# Fitting an antibody to a helical face of a PucR regulator

How can antibody loops grip a surface where small side chains leave backbone exposed, greasy groups need cover, and charged groups give up water only for good partners? This helical site on a Streptomyces PucR family transcriptional regulator poses that problem. All structures and outcomes here are model predictions, and experiments might show something different.

Target sequence, possibly a single domain: MTDASTDPRVGALLELTQGLLTRYTELASSVAGQLPGPVRAELVDHVQTVAQEARDRYAEIAAMPYQSAADRIEDYARQPGIDDAQRRILRGAVRVARGEQL

Starting antibody Fv: VH: QVQLVQSGAEVRKPGASVTVSCKTSGYTFTKYQIVWVRQAPGQGLEWMGVINPYFDITYFAQKFKGRVTLTRDTSTSTVFMELSSLRSDDTAIYYCARWDIDLASEDITLAFDFWGQGTLVTVSS VL: DIVMTQSPLSLPVTPGEAASISCRSSQSVVTKKGNNFLDWYLQKPGQSPQLLIYLASNRFTGVPHRFSGSGSGTEFTLKISRVEAEDVGVYYCMQLYGEPTFGQGTKVEIK

Computed backbone of the complex, before any changes:
């Protein structure tokens, strides 16, 4: 799957967002029983709205096309017209972009 | 397996107090609230109150405020219901039940999903 | 308090027949977002109540598909498509919109 969730930074933010949403909804669940009924009804609706918005954004971001610099260089190197010497240089650049050489 | 196991039947005189215990197992005690519901002989169901065992906070039906106390012991996963100033019309079967409130799931839940076996409390002179 | 009124209060049925139980609330138990805070419970003879349906229409785990719930706002229905002998007992609706209250119960019995 080549989507935004494969970017380490985006993946970390998506994980953080999911964790915060989980904690928020768990806290709401833990206190709802002690609320007066009309207040509980408003809380349930509010939590559903926030959770749905967060899920929708998560899905949008996770589905965004993502290609690392290394992946872009690899795709370029596969094009017709790239000769063996050029391809060798590009493979070296891919290894650097992935942190394999210093 | 979620289980709620209640203490045995009690007999009391008017004016006394009674305590019924509800020992839970098969789930994380502090993640779910516990409600108390009673049923007088040949009658329907009447909600009495709820305890949040994590925060140790309670909410009671207006009818029972001042007479009912809910407490818990997290080390034994047990909730206690005390009803004071007993009257003959307090004769009933008292149930504990787990209040499943789950707002984290896309399909939310709000229900009393597992019940204790009930405890008969008889108040007579 | 929100008053829950069930009908009928007694429902004799022949096994294999459909059964329908009505529950009406004195005020709306649906939220602005459409959540119906209405549950159905069955109390079989000599047993504790057991959850059947939550939020008007969702079957609890392990509940046979012959049970279905419907309705919104102030009017709710529990249907049993083909009553079996094990379905006898008292059925209660309960609302969670306000302070929890139960209907009076509907006693379902065979023959």
């Amino acid at each position: 799957m080549t989507d935004a969730s494969t970017d380490p930074r985006v993946g970390a933010l998506l994980e953080l967002t999911q964790g915060l949403l989980t904690r928020y909804t768990e806290l709401a669940s833990s206190v709802a029983g002690q609320l007066p009924g009309p207040v509980r009804a408003e809380l349930v609706d509010h939590v559903q709205t926030v959770a749905q918005e967060a899920r929708d954004r998560y899905a949008e971001i996770a589905a965004m096309p993502y290609q690392s610099a290394a992946d872009r260089i690899e795709d370029y190197a596969r094009q017709p017209g790239i000769d063996d010497a050029q391809r060798r240089i590009l493979r070296g650049a891919v290894r650097v972009a992935r942190g394999e050489q210093l | 397996q979620v289980q709620l196991v209640q203490s045995g039947a009690e007999v009391r005189k008017p004016g006394a107090s009674v305590t019924v215990s509800c020992k839970t197992s098969g789930y994380t005690f502090t993640k779910y609230q516990i409600v108390w519901v009673r049923q007088a002989p040949g009658q329907g169901l009447e909600w009495m109150g709820v305890i949040n065992p994590y925060f140790d906070i309670t909410y009671f039906a207006q009818k029972f405020k001042g007479r009912v106390t809910l407490t818990r012991d997290t080390s034994t996963s047990t909730v206690f219901m005390e009803l004071s100033s007993l009257r003959s019309d307090d004769t009933a079967i008292y149930y504990c039940a787990r209040w499943d409130i789950d707002l984290a799931s896309e399909d939310i839940t709000l229900a009393f999903d597992f019940w204790g076996q009930g405890t008969l409390v008889t108040v007579s002179s | 308090d929100i008053v829950m009124t069930q009908s009928p209060l007694s429902l004799p049925v022949t096994p294999g027949e459909a059964a329908s139980i009505s529950c009406r609330s004195s005020q709306s138990v649906v939220t602005k977002k459409g959540n119906n805070f209405l549950d159905w419970y069955l109390q079989k003879p000599g047993q504790s109540p057991q959850l059947l349906i939550y939020l008007a229409s969702n079957r609890f785990t392990g509940v046979p598909h012959r049970f279905s719930g419907s309705g919104s706002g102030t009017e709710f229905t529990l249907k049993i498509s083909r009553v079996e002998a094990e379905d006898v007992g008292v059925y209660y609706c309960m609302q969670l919109y306000g302070e929890p209250t139960f209907g009076q119960g509907t006693k379902v019995e065979i023959k």

Numbering runs sequentially along each chain. Each mutant is built on and compared with the parent sequence, the best design so far.

## Mutant 1

What do heavy-chain Tyr59Lys and light-chain Lys32Gln do? Predicted affinity is essentially unchanged, so the parent sequence stays. Heavy-chain Lys59 trades packing on target Gln34 for a hydrogen bond to the Leu35 backbone, but sits near the like charge of Arg40. Light-chain Gln32 loses the salt bridge to target Glu42 while keeping its backbone bond to Asp45.

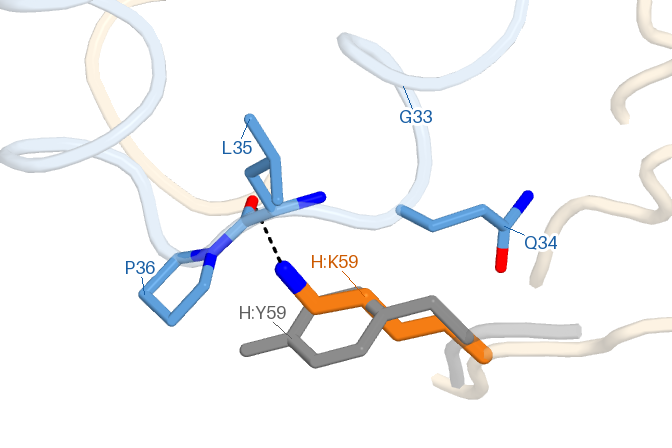
Heavy-chain Tyr59Lys near target Gln34 and Leu35, with the old side chain gray, the new one orange and the target blue. Only one of the repeated predictions is pictured each time, with dashes for its possible hydrogen bonds; the text follows the consensus of the predictions, so the two can differ.

## Mutant 2

How do heavy-chain Phe55Leu, Leu103Val and Ile108Phe fare? The modelled interface deteriorates. Leu55 loses target Leu27 and only grazes Val31, while the shorter Val103 stops packing against target Ala28 and Ser29. Heavy-chain Phe108 adds contact with target Val44 and Gln48, apparently too little to compensate.

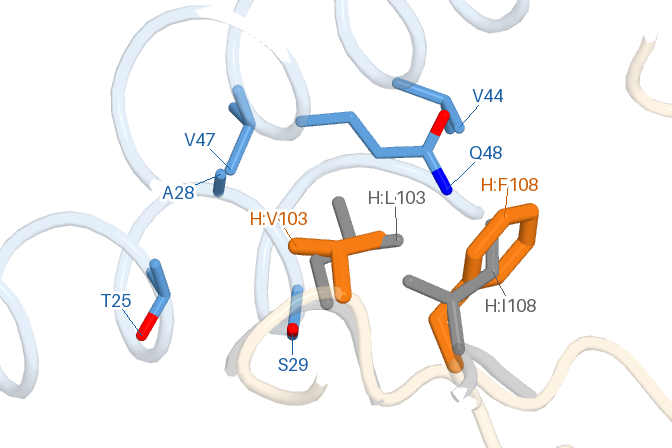
Heavy-chain Leu103Val and Ile108Phe beside target Ala28, Val44, Val47 and Gln48.

## Mutant 3

What follows from heavy-chain Ile101Met and Leu103Phe with light-chain Asn35Thr? Predicted affinity is lower. A backbone hydrogen bond to target Ser29 passes from heavy-chain position 103 to 101, and Phe103 covers target Ala32 instead of Ala28. Light-chain Thr35 still bonds to target Gln48 but misses Asp45, a plausible cost.

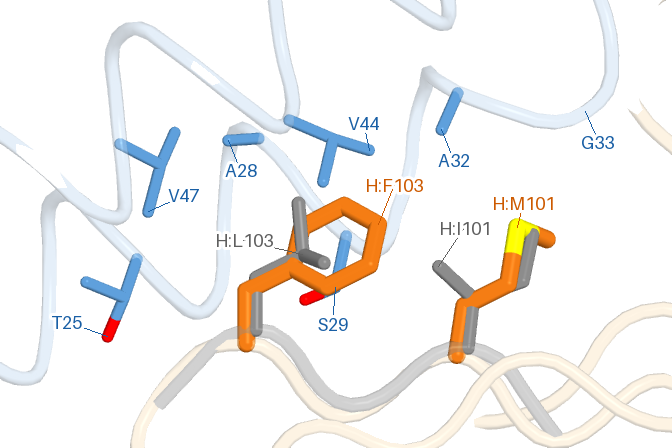
Heavy-chain Leu103Phe and Ile101Met near target Ala28, Ser29 and Ala32.

## Mutant 4

What about heavy-chain Leu103Trp and Ser105Pro with light-chain Leu96Ile? This is expected to be a weaker binder. Trp103 additionally reaches target Ala32, Arg40 and Leu43, and Pro105 meets Thr25 and Ala51. Light-chain Ile96 retains its backbone bond to target Arg40. However, heavy-chain Gln33 loses target Ser29 and heavy-chain Glu106 leaves target Arg55, so the added bulk may displace its neighbors.

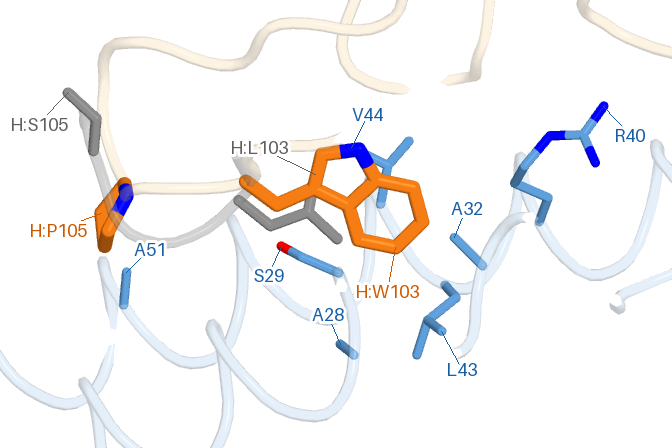
Heavy-chain Leu103Trp and Ser105Pro with target Ala32, Leu43 and Ala51.

## Mutant 5

How does the antibody respond to heavy-chain Ile101Arg and Asp102Thr with light-chain Phe37Trp? It comes out far behind in the prediction, with no reliable binding geometry. In the parent sequence, Ile101 rests on target Ser29 and Ala32, and light-chain Phe37 on target Ala41 and Val44. Charge or bulk may fit poorly there, but no contacts can confirm this.

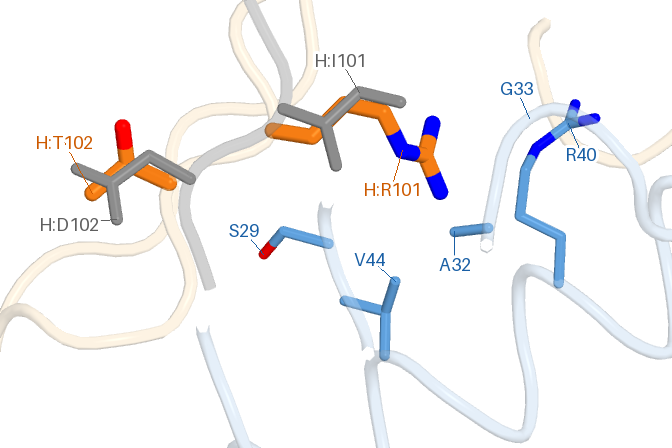
Heavy-chain Ile101Arg and Asp102Thr with target Ser29, Ala32 and Gly33.

## Mutant 6

What happens with heavy-chain Leu103Trp and Ser105Val plus light-chain Phe37Leu? The combination is expected to hurt. Val105 gains target Leu21, Ala51 and Arg55, but Trp103 loses its backbone bond to Ser29. Light-chain Leu37 no longer reaches target Val44. New peripheral contacts seem not to repay these central losses.

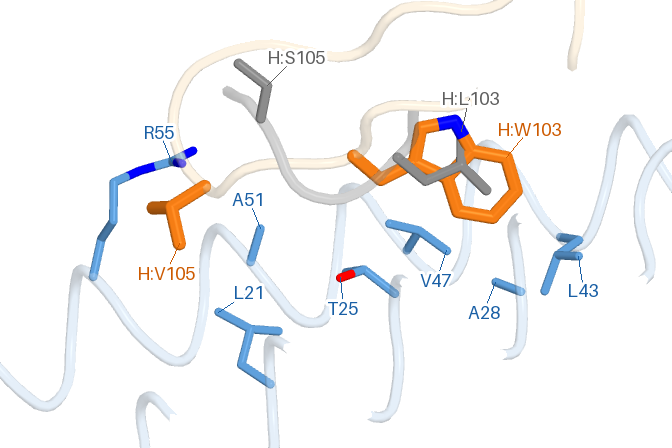
Heavy-chain Leu103Trp and Ser105Val among target Leu21, Ala28, Val47 and Arg55.

## Mutant 7

Where do heavy-chain Gln33Asn and Val50Ile with light-chain Gly98Asp lead? The modelled interface improves, and this becomes the parent sequence. The shorter Asn33 keeps only its bond to the target Ser30 backbone, while heavy-chain Asn52 swaps its bond to target Gln34 for another to Ser30. Heavy-chain Ile50 settles against target Gly33, and light-chain Asp98 bonds to the target Gly37 backbone. Glycines allow close approach, which may explain the gain, though no single edit can be credited.

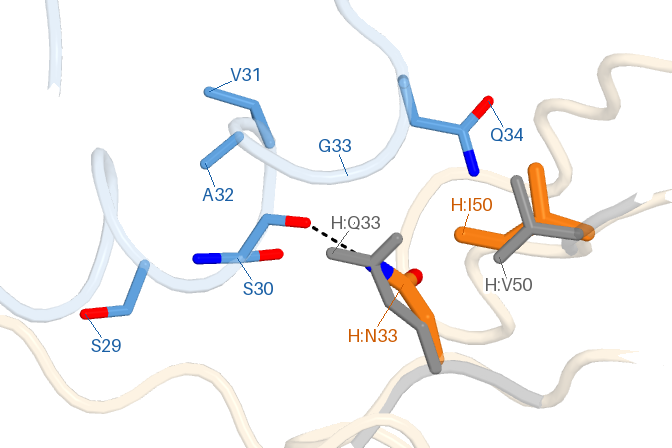
Heavy-chain Gln33Asn and Val50Ile beside target Ser30, Gly33 and Gln34.

## Mutant 8

What comes of heavy-chain Ile50Val, Ile57Lys and Ala104Ser? Predicted affinity is higher, and all three carry forward. The restored Val50 and the new Lys57 both lie against target Gln34, while Ser104 gives up a backbone bond to target Arg55. Heavy-chain Asn52 and Tyr59 regain target Gln34, and Tyr59 adds Pro36. Better enclosure of that glutamine may outweigh the light chain's loss of target Glu42 and Gly37.

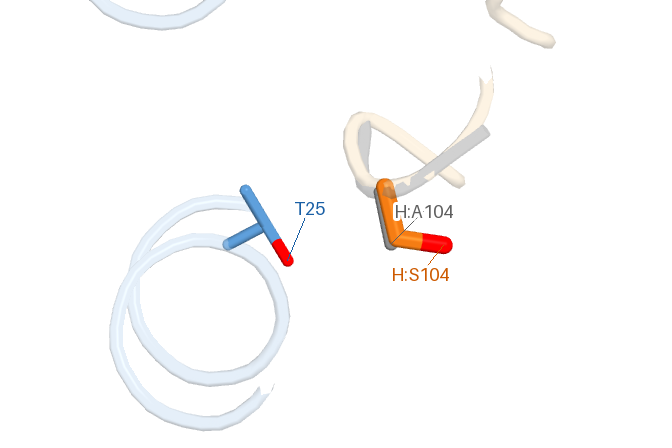
Heavy-chain Ala104Ser near target Thr25.

## Mutant 9

How do heavy-chain Ser104Leu and Ser105Tyr compare? They come out behind in the prediction. Both serines only brush the target. Leu104 now lies on target Thr22, Thr25 and Glu26, a polar patch that may suit leucine poorly, and Tyr105 finds no lasting partner. Heavy-chain Tyr59 also loses target Pro36.

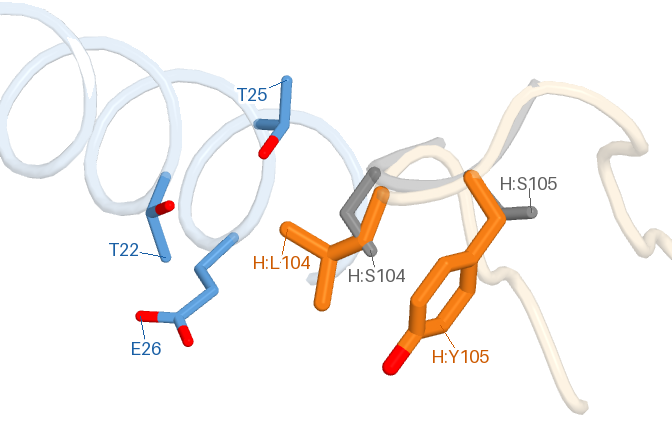
Heavy-chain Ser104Leu and Ser105Tyr near target Thr22, Thr25 and Glu26.

## Mutant 10

What is the effect of heavy-chain Ser105Arg with light-chain Lys32Thr? Predicted affinity stays about level, and neither edit is kept. Heavy-chain Arg105 makes no steady contact. Light-chain Thr32 holds target Asp45 through its backbone, as lysine and glutamine do, suggesting that this side chain matters little.

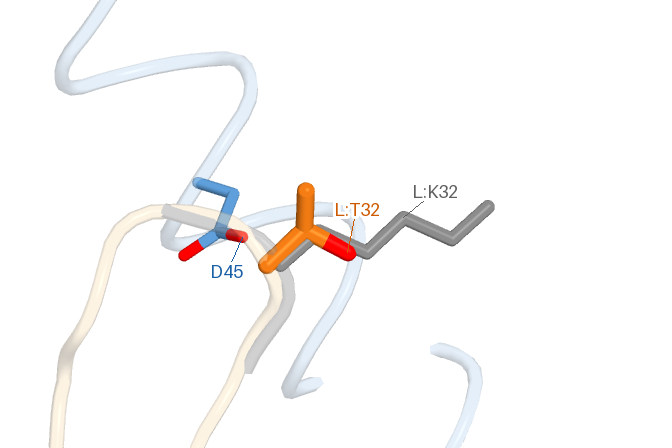
Light-chain Lys32Thr beside target Asp45.

## Mutant 11

What results from heavy-chain Ile101Thr and Glu106Gln with light-chain Phe37His? Predicted affinity is much lower. The smaller Thr101 scarcely meets target Ser29 and Ala32, and neutral Gln106 forfeits the salt bridge to target Arg55. Light-chain His37 loses target Val44. With heavy-chain Asn52 also losing its bonds to the target Ser30 and Gln34 side chains, the damage is probably shared.

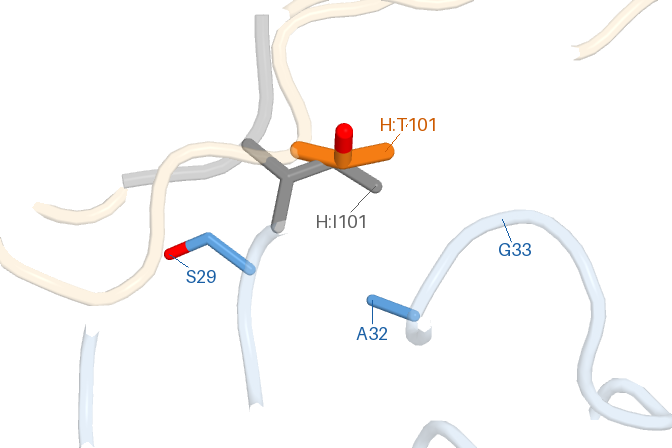
Heavy-chain Ile101Thr facing target Ser29, Ala32 and Gly33.

## Mutant 12

How do heavy-chain Leu103Val and Ser104Thr with light-chain Leu96Gln perform? A weaker binder is expected. Val103 preserves the leucine's contacts this time, Thr104 meets target Thr25 and Glu26, and light-chain Gln96 keeps its backbone bond to target Arg40. The cost may lie elsewhere: heavy-chain Asn52 and Tyr59 release target Gln34, and heavy-chain Ile101 slips off target Ser29.

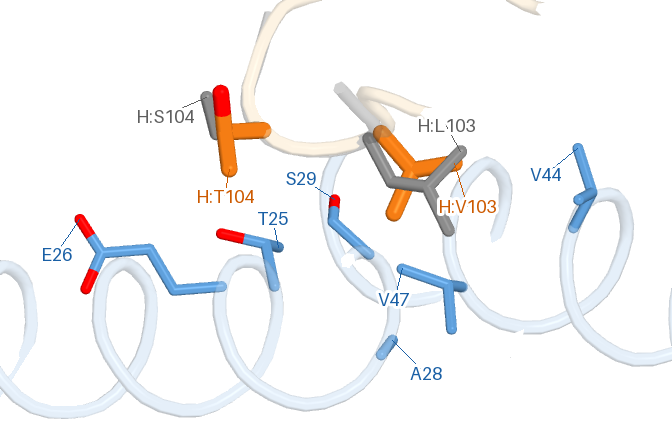
Heavy-chain Leu103Val and Ser104Thr with target Thr25, Glu26, Ser29 and Val44.

## Mutant 13

What do heavy-chain Tyr59Asp, Leu103Ser and Leu110Glu bring? The modelled interface deteriorates sharply, leaving no dependable placement. Serine lacks the hydrocarbon with which Leu103 covers target Val44 and Val47. The new acids replace a ring lying on target Pro36 and a leucine skimming Val44. Lost nonpolar cover is a likely cause.

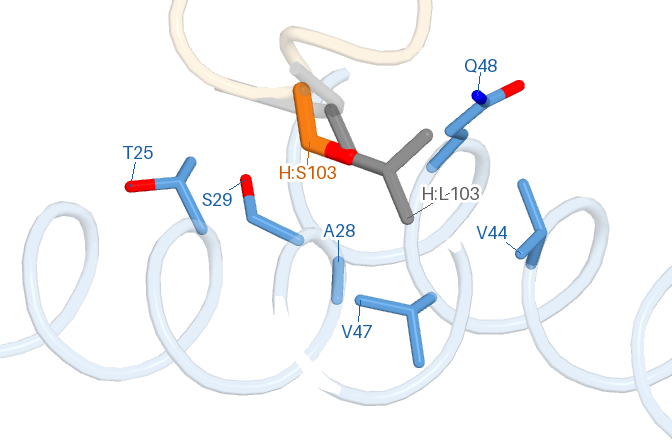
Heavy-chain Leu103Ser with target Ala28, Val44 and Val47.

## Mutant 14

What changes with heavy-chain Glu106Asp and light-chain Asn35Leu and Leu96Asp? These edits are expected to hurt. Heavy-chain Asp106 keeps the salt bridge to target Arg55 but packs less, and light-chain Asp96 keeps its backbone bond to target Arg40. Light-chain Leu35 cannot replace the amide's hydrogen bonds to target Asp45 and Gln48, probably the main loss.

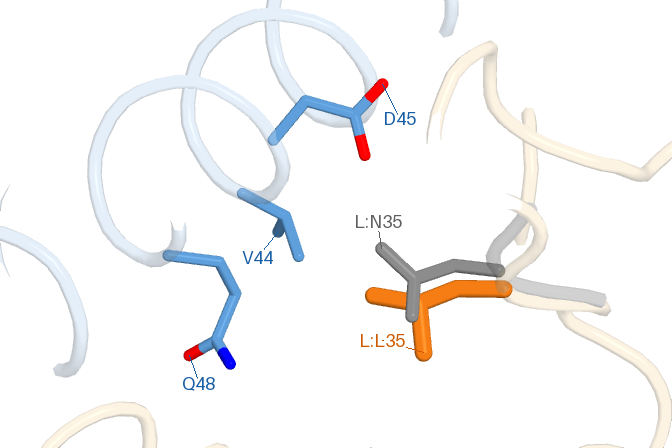
Light-chain Asn35Leu beside target Val44, Asp45 and Gln48.

## Mutant 15

How do heavy-chain Trp99Phe and light-chain Tyr97Arg turn out? They come out ahead in the prediction and enter the parent sequence. Phe99 still lies on target Gly33 and Arg40, and Arg97 on target Ala41. Heavy-chain Asn33 and Val50 now close on target Gly33, perhaps because the smaller ring leaves room. Some contacts with target Gln34 and Ala41 lapse, so this explanation is incomplete.

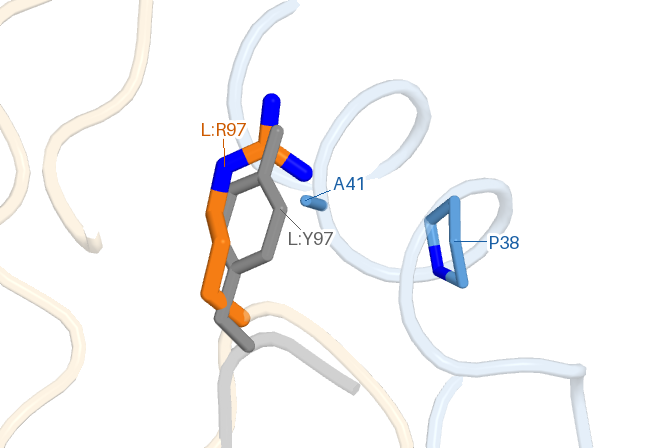
Light-chain Tyr97Arg near target Pro38 and Ala41.

## Mutant 16

What do heavy-chain Asp102Pro, Ser104Asn and Leu110Ile produce? A much weaker binder is expected. Asn104 gains target Thr25, Glu26 and a backbone bond to Ser29, and Ile110 meets Val44. Pro102, like the aspartate, hardly touches the target, but it may distort CDR-H3. Heavy-chain Ile101 stops packing on target Ser29 and heavy-chain Asn52 loses a bond to target Ser30, though these changes hardly explain so large a drop.

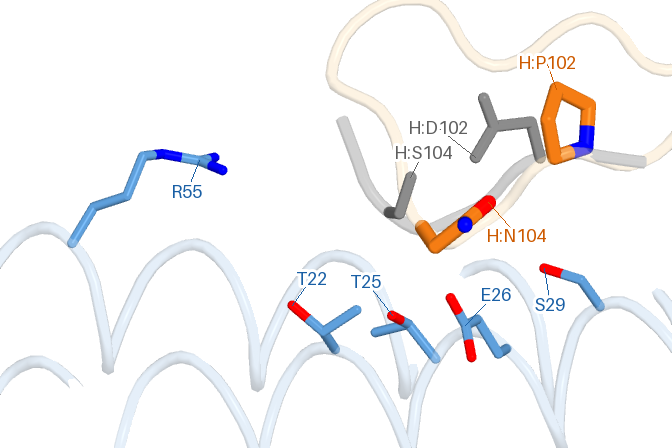
Heavy-chain Ser104Asn and Asp102Pro near target Thr25, Glu26 and Ser29.

## What this target wants

Mutant 15 is the best design, with a confidently modelled interface and much higher predicted affinity than the start. It carries heavy-chain Gln33Asn, Ile57Lys, Trp99Phe and Ala104Ser, plus light-chain Tyr97Arg and Gly98Asp.

Final sequence: VH: QVQLVQSGAEVRKPGASVTVSCKTSGYTFTKYNIVWVRQAPGQGLEWMGVINPYFDKTYFAQKFKGRVTLTRDTSTSTVFMELSSLRSDDTAIYYCARFDIDLSSEDITLAFDFWGQGTLVTVSS VL: DIVMTQSPLSLPVTPGEAASISCRSSQSVVTKKGNNFLDWYLQKPGQSPQLLIYLASNRFTGVPHRFSGSGSGTEFTLKISRVEAEDVGVYYCMQLRDEPTFGQGTKVEIK

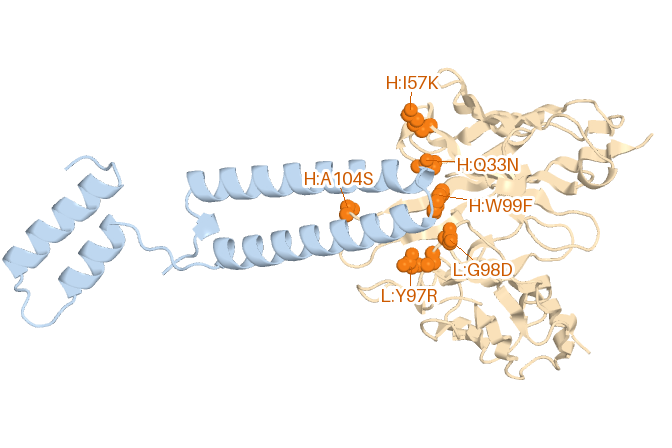
The final complex, with the target pale blue, the binder pale orange and side chains that differ from the start as orange spheres.

The predictions favor medium-sized nonpolar groups at the center: heavy-chain Ile101 on target Ser29 and Ala32, heavy-chain Leu103 across target Ala28, Val44 and Val47, and light-chain Phe37 on target Ala41 and Val44. Heavy-chain Phe55 and Phe99 cover target Leu27 and Gly33, respectively.

Around these, they favor short amides: heavy-chain Asn33 and Asn52 at target Ser30, and light-chain Asn35 at target Asp45 and Gln48. Light-chain positions 32, 96 and 98 bind through backbone bonds that survive side-chain changes.

The predictions disfavor resizing the central nonpolar groups or making them polar, removing the amide at light-chain position 35, and enlarging heavy-chain Ser104. Because every mutant combines edits, these preferences remain inferences.